A nanobody against a Streptomyces DUF3846 protein

Our target is a DUF3846 domain-containing protein from an unclassified Streptomyces, or possibly one domain of it: MMPEAIAPWTPRESDTVELVPTGTAWDAVRSTDRFGRAVIDRLGSRCGAVIVDGSGAVLYWLVKPGSADKWMLPQYAVSIIGANAYVAVPSVRFVSGPGLHWGIAPTPLRCLTDTELLFAAIEAETERAYGPRS

The binder is a nanobody, which starts as: EVQLVESGGGLVQPGRSLTLSCAASGFTGRMDLVGWYRQAPGKQRELVAAILYTEIVSADSVKGRFTISRDNAKNSIYLQMNSLRPEDTALYYCAASDDAPVLEYWGQGTQVTVSS

The predicted pose of the binder on its target:
Amino acid sequence: MMPEAIAPWTPRESDTVELVPTGTAWDAVRSTDRFGRAVIDRLGSRCGAVIVDGSGAVLYWLVKPGSADKWMLPQYAVSIIGANAYVAVPSVRFVSGPGLHWGIAPTPLRCLTDTELLFAAIEAETERAYGPRS
Amino acid sequence: EVQLVESGGGLVQPGRSLTLSCAASGFTGRMDLVGWYRQAPGKQRELVAAILYTEIVSADSVKGRFTISRDNAKNSIYLQMNSLRPEDTALYYCAASDDAPVLEYWGQGTQVTVSS
């Protein structure tokens, strides 16, 4: 008998933040808030959950573990938060700032952003904002 | 050069207490997220307790027994461990963020062993 499938990760429903290790359920991709909002607009309905840190003016997408490790993107665009980190995740109830909250709340069917779509959207926004790299 | 240096580990009997300390240096941001992890032999590393801004998060296994605190003037992070049990035996790591709610910086760890 196959072991039961592991349920998709979901944030806790408590009123406190949760510190979630990267490298298991997901890794994270971080950008500035301004750049990231433009990327979200490009992704439209394909964008998965997004964590916003209003205090730090940054935001995060959640991606399949390891899938962004070999990205070749400029550091001023995004940072990859891979294994050996913990990300503070807001309660599902926190959907607005000024602190840590969901910009796009996860659902059972939409939590991770497809890494290839995210890469393409980041690359496109980088070209629009800063001109072609190559 | 970001550094986190833990101290205060040792061998103690069950039911006793220890205080772990972590001295932080080289950070340019506010260190809005700080915490303690532990890793026992053969187990995955787990978060013990953390402070995000003013909010405290603790693992269920240590609630009521362990208390995290910080002293911003000394750039120090503390873990008060009371009512220690053999299952608390682990290498304890200090961790901190610089400007984002992500624990990215790690100390080398201090060993806590709880045994008769």

Numbering runs sequentially along each chain, not by an antibody scheme. The site on the target is mostly strands, carrying hydrophobic residues such as Leu19, Tyr60, Tyr86 and Val87 alongside charged Arg30 and Asp53, while loops add Val17 and Asn84, among others. All the structures and outcomes here are computed, and none has been measured.

We begin with A100G in CDR3, which is predicted to improve binding greatly. The alanine rests against the target's Arg30, whereas glycine only grazes its Asp53. Added contact cannot explain the gain, so perhaps glycine's backbone freedom lets the loop settle better. This mutant becomes the running best.

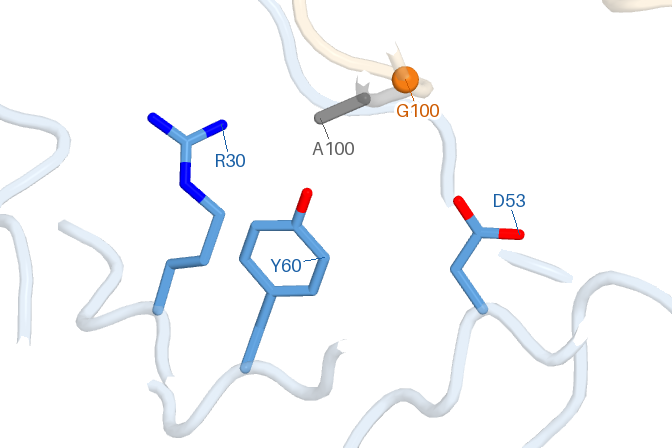
A100G near the target's Arg30, Asp53 and Tyr60, with the old side chain gray, the new one orange and target residues blue. Throughout, dashed lines are the polar contacts of just the one model drawn; some don't hold up in repeat predictions, and the text doesn't count them.

S58Q, in CDR2, is superior by the score and is also carried forward. Neither serine nor glutamine keeps in touch with the target, so the contacts leave this result unexplained.

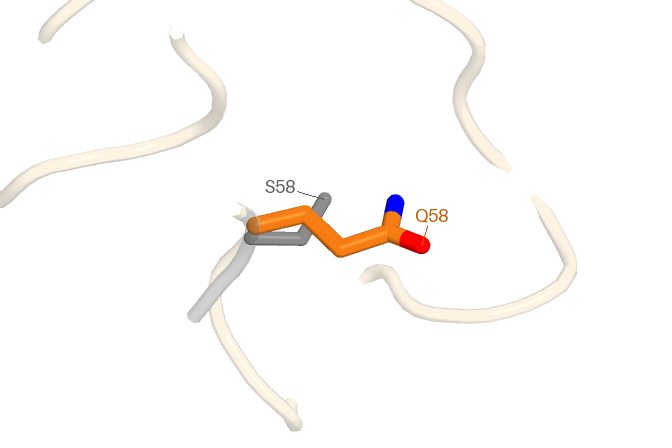
S58Q, with no target residue close enough to draw.

Back in CDR3, L103Y is predicted to be strongly deleterious. The leucine lies against the target's Tyr86, and their backbones share a hydrogen bond. With tyrosine, the nanobody cannot be placed reliably, so we can only suspect that the ring fits poorly.

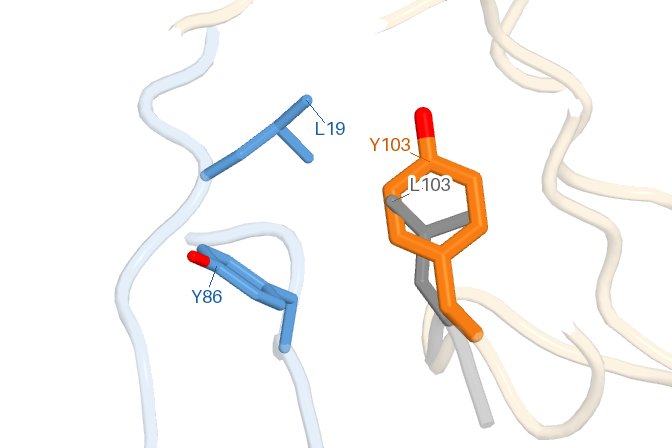
L103Y beside the target's Leu19 and Tyr86.

Next door, V102M underperforms badly in silico. Valine sits against the target's Tyr60 and Val87, and methionine keeps these partners while also reaching Arg30 and Ile81. Touching more need not mean fitting better: a short, branched side chain probably suits this spot more than a long, flexible one.

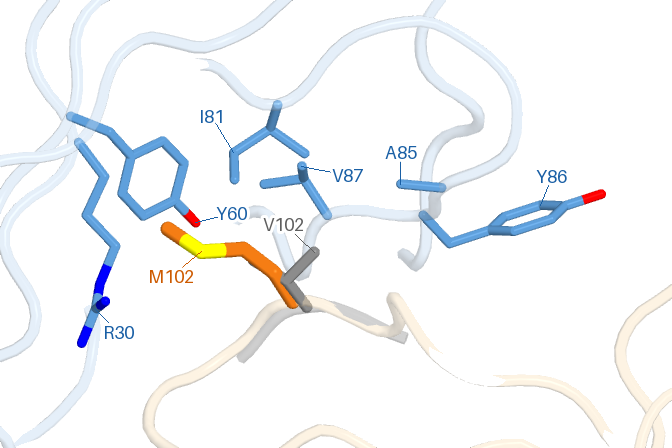
V102M among the target's Arg30, Tyr60, Ile81 and Val87.

P101F, also in CDR3, is expected to reduce affinity sharply. Proline nestles against the target's Asp53, Tyr60 and Leu100, with a backbone hydrogen bond to Ala88. Phenylalanine keeps that bond but trades packing on Tyr60 for Ala88. The cost may come from that shift, or from losing proline's restraint on the loop.

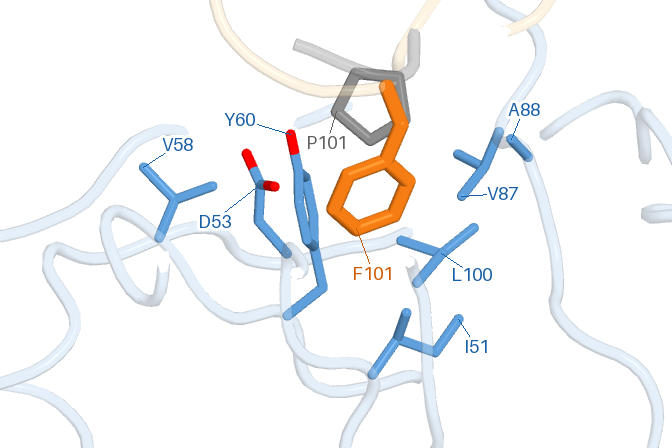
P101F with the target's Asp53, Tyr60, Ala88 and Leu100.

L103F is far inferior by the score. Phenylalanine preserves leucine's packing and backbone bond with the target's Tyr86, and even adds contact with Leu19, so no lost partner accounts for the drop. Since tyrosine also fares badly, aromatic shape seems a likelier problem than the hydroxyl group.

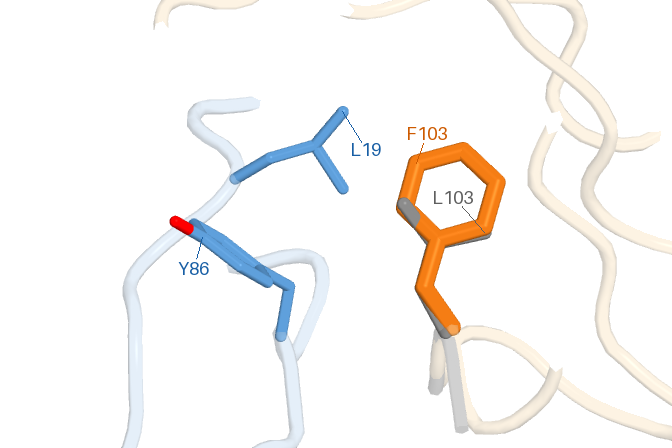
L103F beside the target's Leu19 and Tyr86.

In CDR1, L33N is predicted to impair binding severely. The leucine meets the target's Leu19, while the mutant has no dependable docked position. Asparagine is similar in size but polar, and presumably makes a poor partner for a hydrophobic side chain.

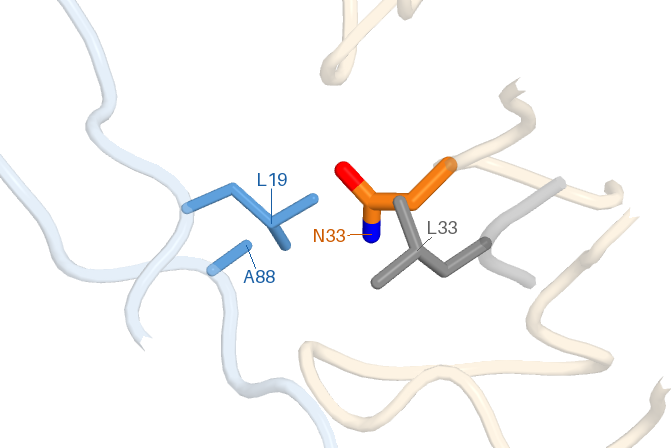
L33N near the target's Leu19 and Ala88.

The CDR3 pair G100E/E104D underperforms by a wide margin in silico. Beforehand, the glycine brushes the target's Asp53, and the glutamate its Arg30 and Ala85. Afterwards, the complex is too uncertain to read. A new negative charge near Asp53 could be repelled, and aspartate has less reach toward Arg30, but we cannot separate the two mutations.

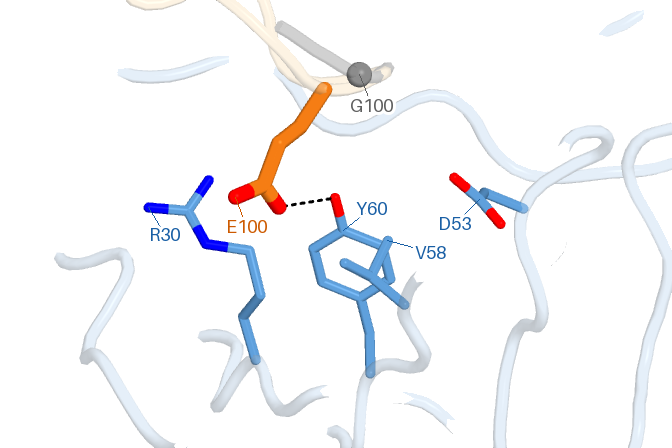
G100E with the target's Arg30, Asp53, Val58 and Tyr60.

A50N, in CDR2, is predicted to be highly deleterious. Alanine lightly touches the target's Leu19, and asparagine leaves no trustworthy arrangement of the two proteins. There may be little room for a larger, polar group beside this hydrophobic patch.

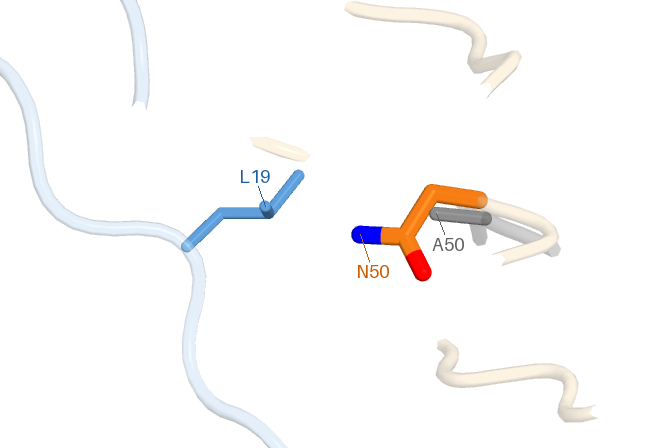
A50N next to the target's Leu19.

Further along CDR2, E55S is expected to reduce affinity. Glutamate leans on the target's Val17 and hydrogen-bonds to its backbone. Serine makes no lasting contact, probably because it is too short to span the gap.

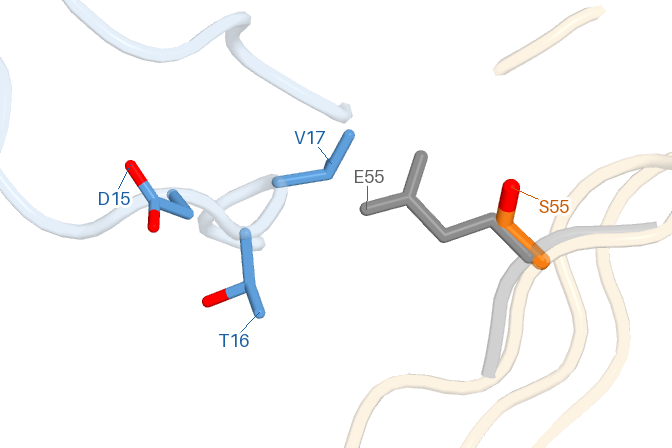
E55S near the target's Asp15, Thr16 and Val17.

The neighbouring mutation T54G is inferior by the score. Neither residue holds a contact with the target, so the interface offers no explanation, though glycine might loosen CDR2.

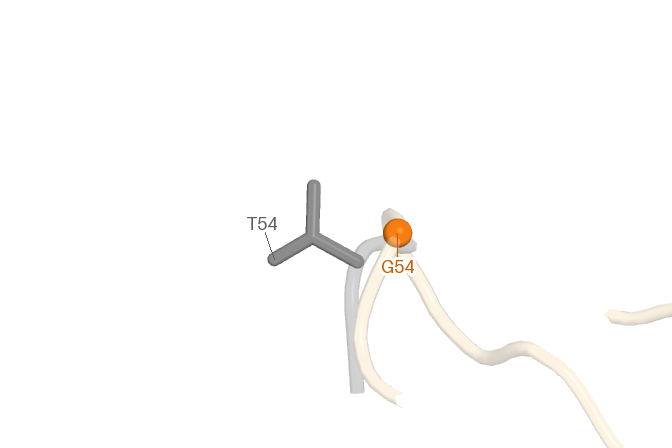
T54G, with no target residue near enough to show.

R30N changes the nanobody's own Arg30, in CDR1, and is predicted to be neutral. Neither side chain steadily engages the target. The running best therefore remains A100G/S58Q.

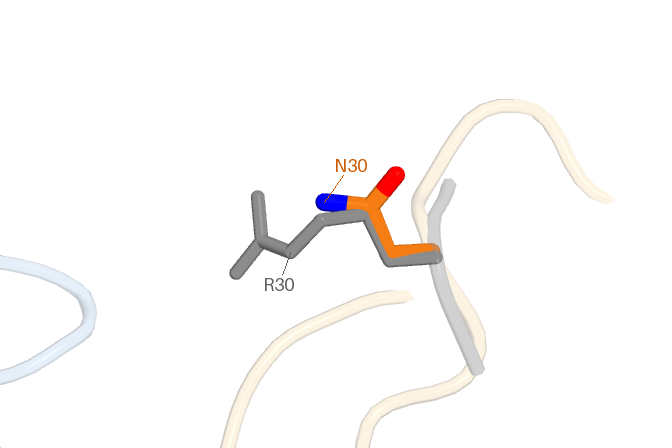
R30N on the nanobody, with no target residue in range.

V57I/D99G changes CDR2 and CDR3 together and is expected to enhance affinity. Where valine only skims the target's Val17, the slightly larger isoleucine settles against both Val17 and Leu19. Binder position 99 stays in marginal contact with the target's Arg30, and the framework's Trp106 gains a hydrogen bond to the backbone of the target's Asn84. Fuller hydrophobic packing and a freer CDR3 are both plausible causes, but neither mutation is tested alone. Both join the running best.

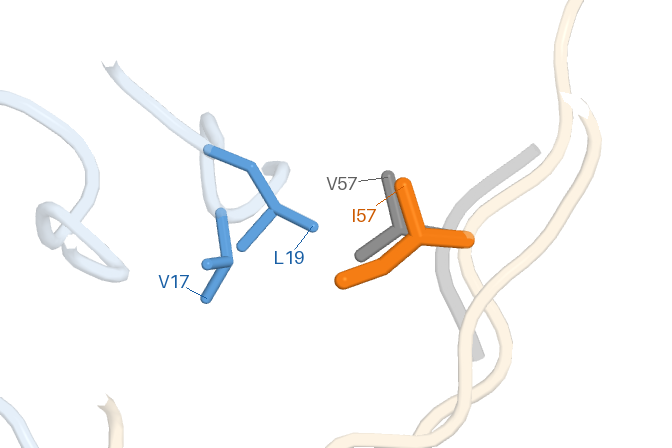
V57I beside the target's Val17 and Leu19.

On that background, G29S in CDR1 performs about equally in silico. Neither glycine nor serine makes persistent contact with the target, and the mutation is not kept.

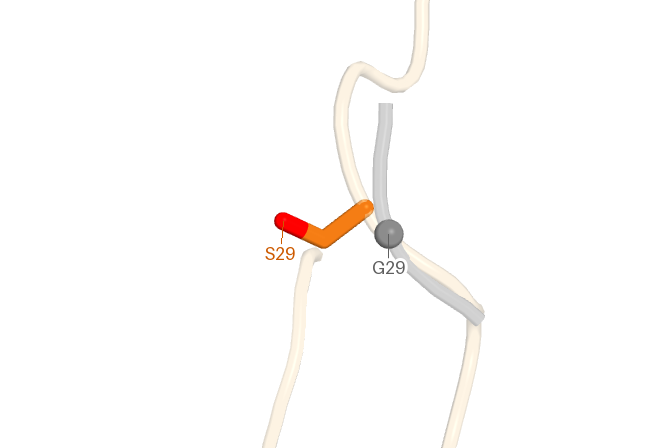
G29S, with no target residue close enough to appear.

R30P, again in the nanobody's CDR1, leaves predicted binding essentially unchanged. Proline, like arginine, has no stable partner on the target, which fits the tolerance we saw for asparagine. The arginine stays.

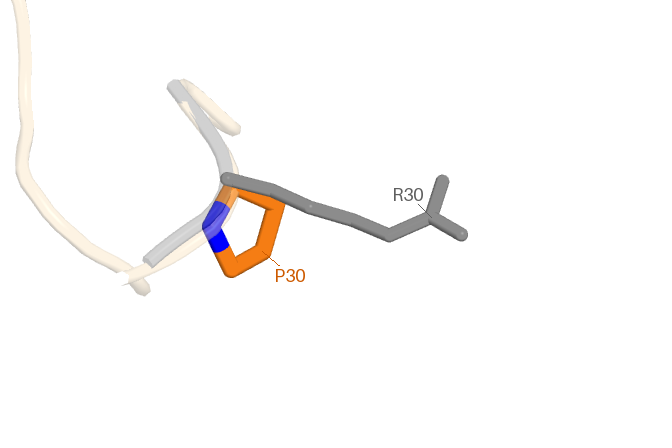
R30P on the nanobody, with no target residue nearby to draw.

E55Y/L103F, spanning CDR2 and CDR3, is predicted to impair binding greatly. The glutamate by now only grazes the target's Thr16 and Val17, while tyrosine presses against both and reaches Phe94. Phenylalanine again adds the target's Leu19 to its Tyr86 contacts, and the binder's Pro101 gains packing against the target's Ala88. However, the binder's Glu104 loses a salt bridge to the target's Arg30, and Trp106 loses its bond to Asn84. L103F alone did badly on the earlier background and may be enough to explain this, so the effect of E55Y remains open.

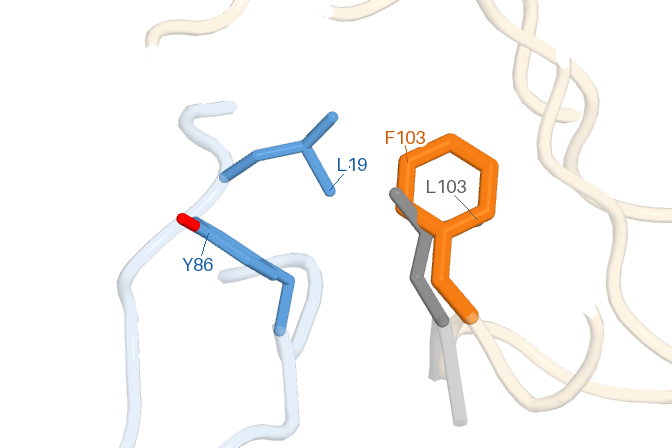
The L103F mutation of this pair, with the target's Leu19 and Tyr86.

I57Y, in CDR2, is far inferior by the score. Tyrosine retains isoleucine's contact with the target's Val17 but gives up Leu19, and the bond from the binder's Trp106 to the target's Asn84 disappears too. A branched aliphatic side chain seems to fit this patch better than a large ring.

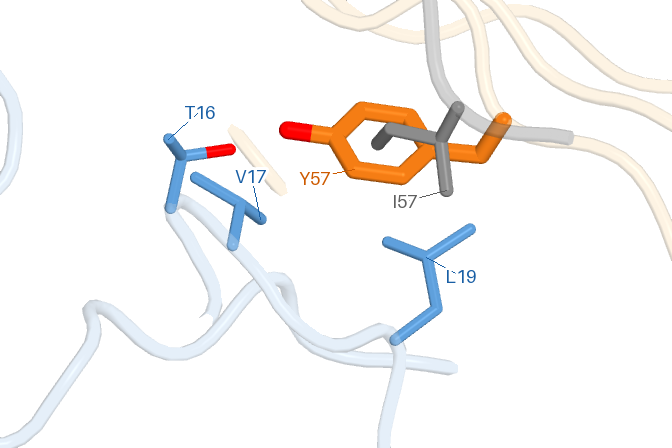
I57Y near the target's Thr16, Val17 and Leu19.

The best design overall is thus V57I/S58Q/D99G/A100G, which far outperforms the start in silico and has a confidently predicted interface: EVQLVESGGGLVQPGRSLTLSCAASGFTGRMDLVGWYRQAPGKQRELVAAILYTEIIQADSVKGRFTISRDNAKNSIYLQMNSLRPEDTALYYCAASDGGPVLEYWGQGTQVTVSS

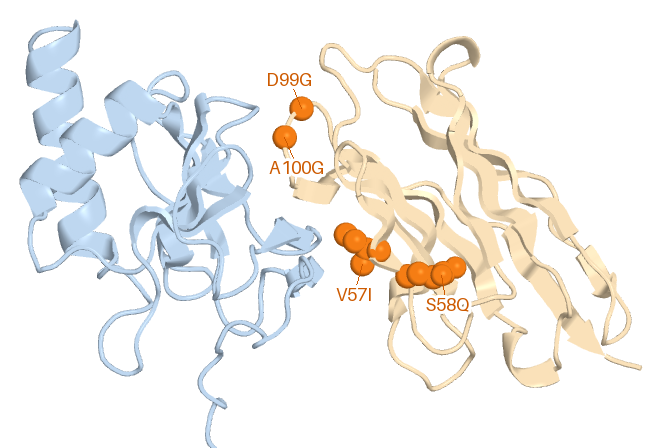
The final complex, with the target pale blue, the binder pale orange and side chains that differ from the start as orange spheres.

So what does this target want from a binder? The predictions favor a CDR3 that hydrogen-bonds, backbone to backbone, with the target's Tyr86 and Ala88, using compact hydrophobic residues: proline at binder position 101, valine at 102 and leucine at 103. They prefer glycine at 100 and accept it at 99. In the final model, the binder's Glu104 pairs with the target's Arg30, its Tyr53 bonds to the target's Asp53, and its framework Tyr37 and Trp106 lie against the target's Tyr86, though no mutant isolates these roles.

Around the target's Val17 and Leu19, the predictions favor aliphatic binder residues: leucine at 33, alanine at 50 and probably isoleucine at 57. Elsewhere in CDR2 they prefer threonine to glycine at 54, glutamate to serine at 55 and glutamine to serine at 58, while CDR1 positions 29 and 30 tolerate the changes tried. They argue against bulkier side chains at 101 to 103, tyrosine at 57, asparagine facing the target's Leu19 and, less certainly, negative charge beside its Asp53.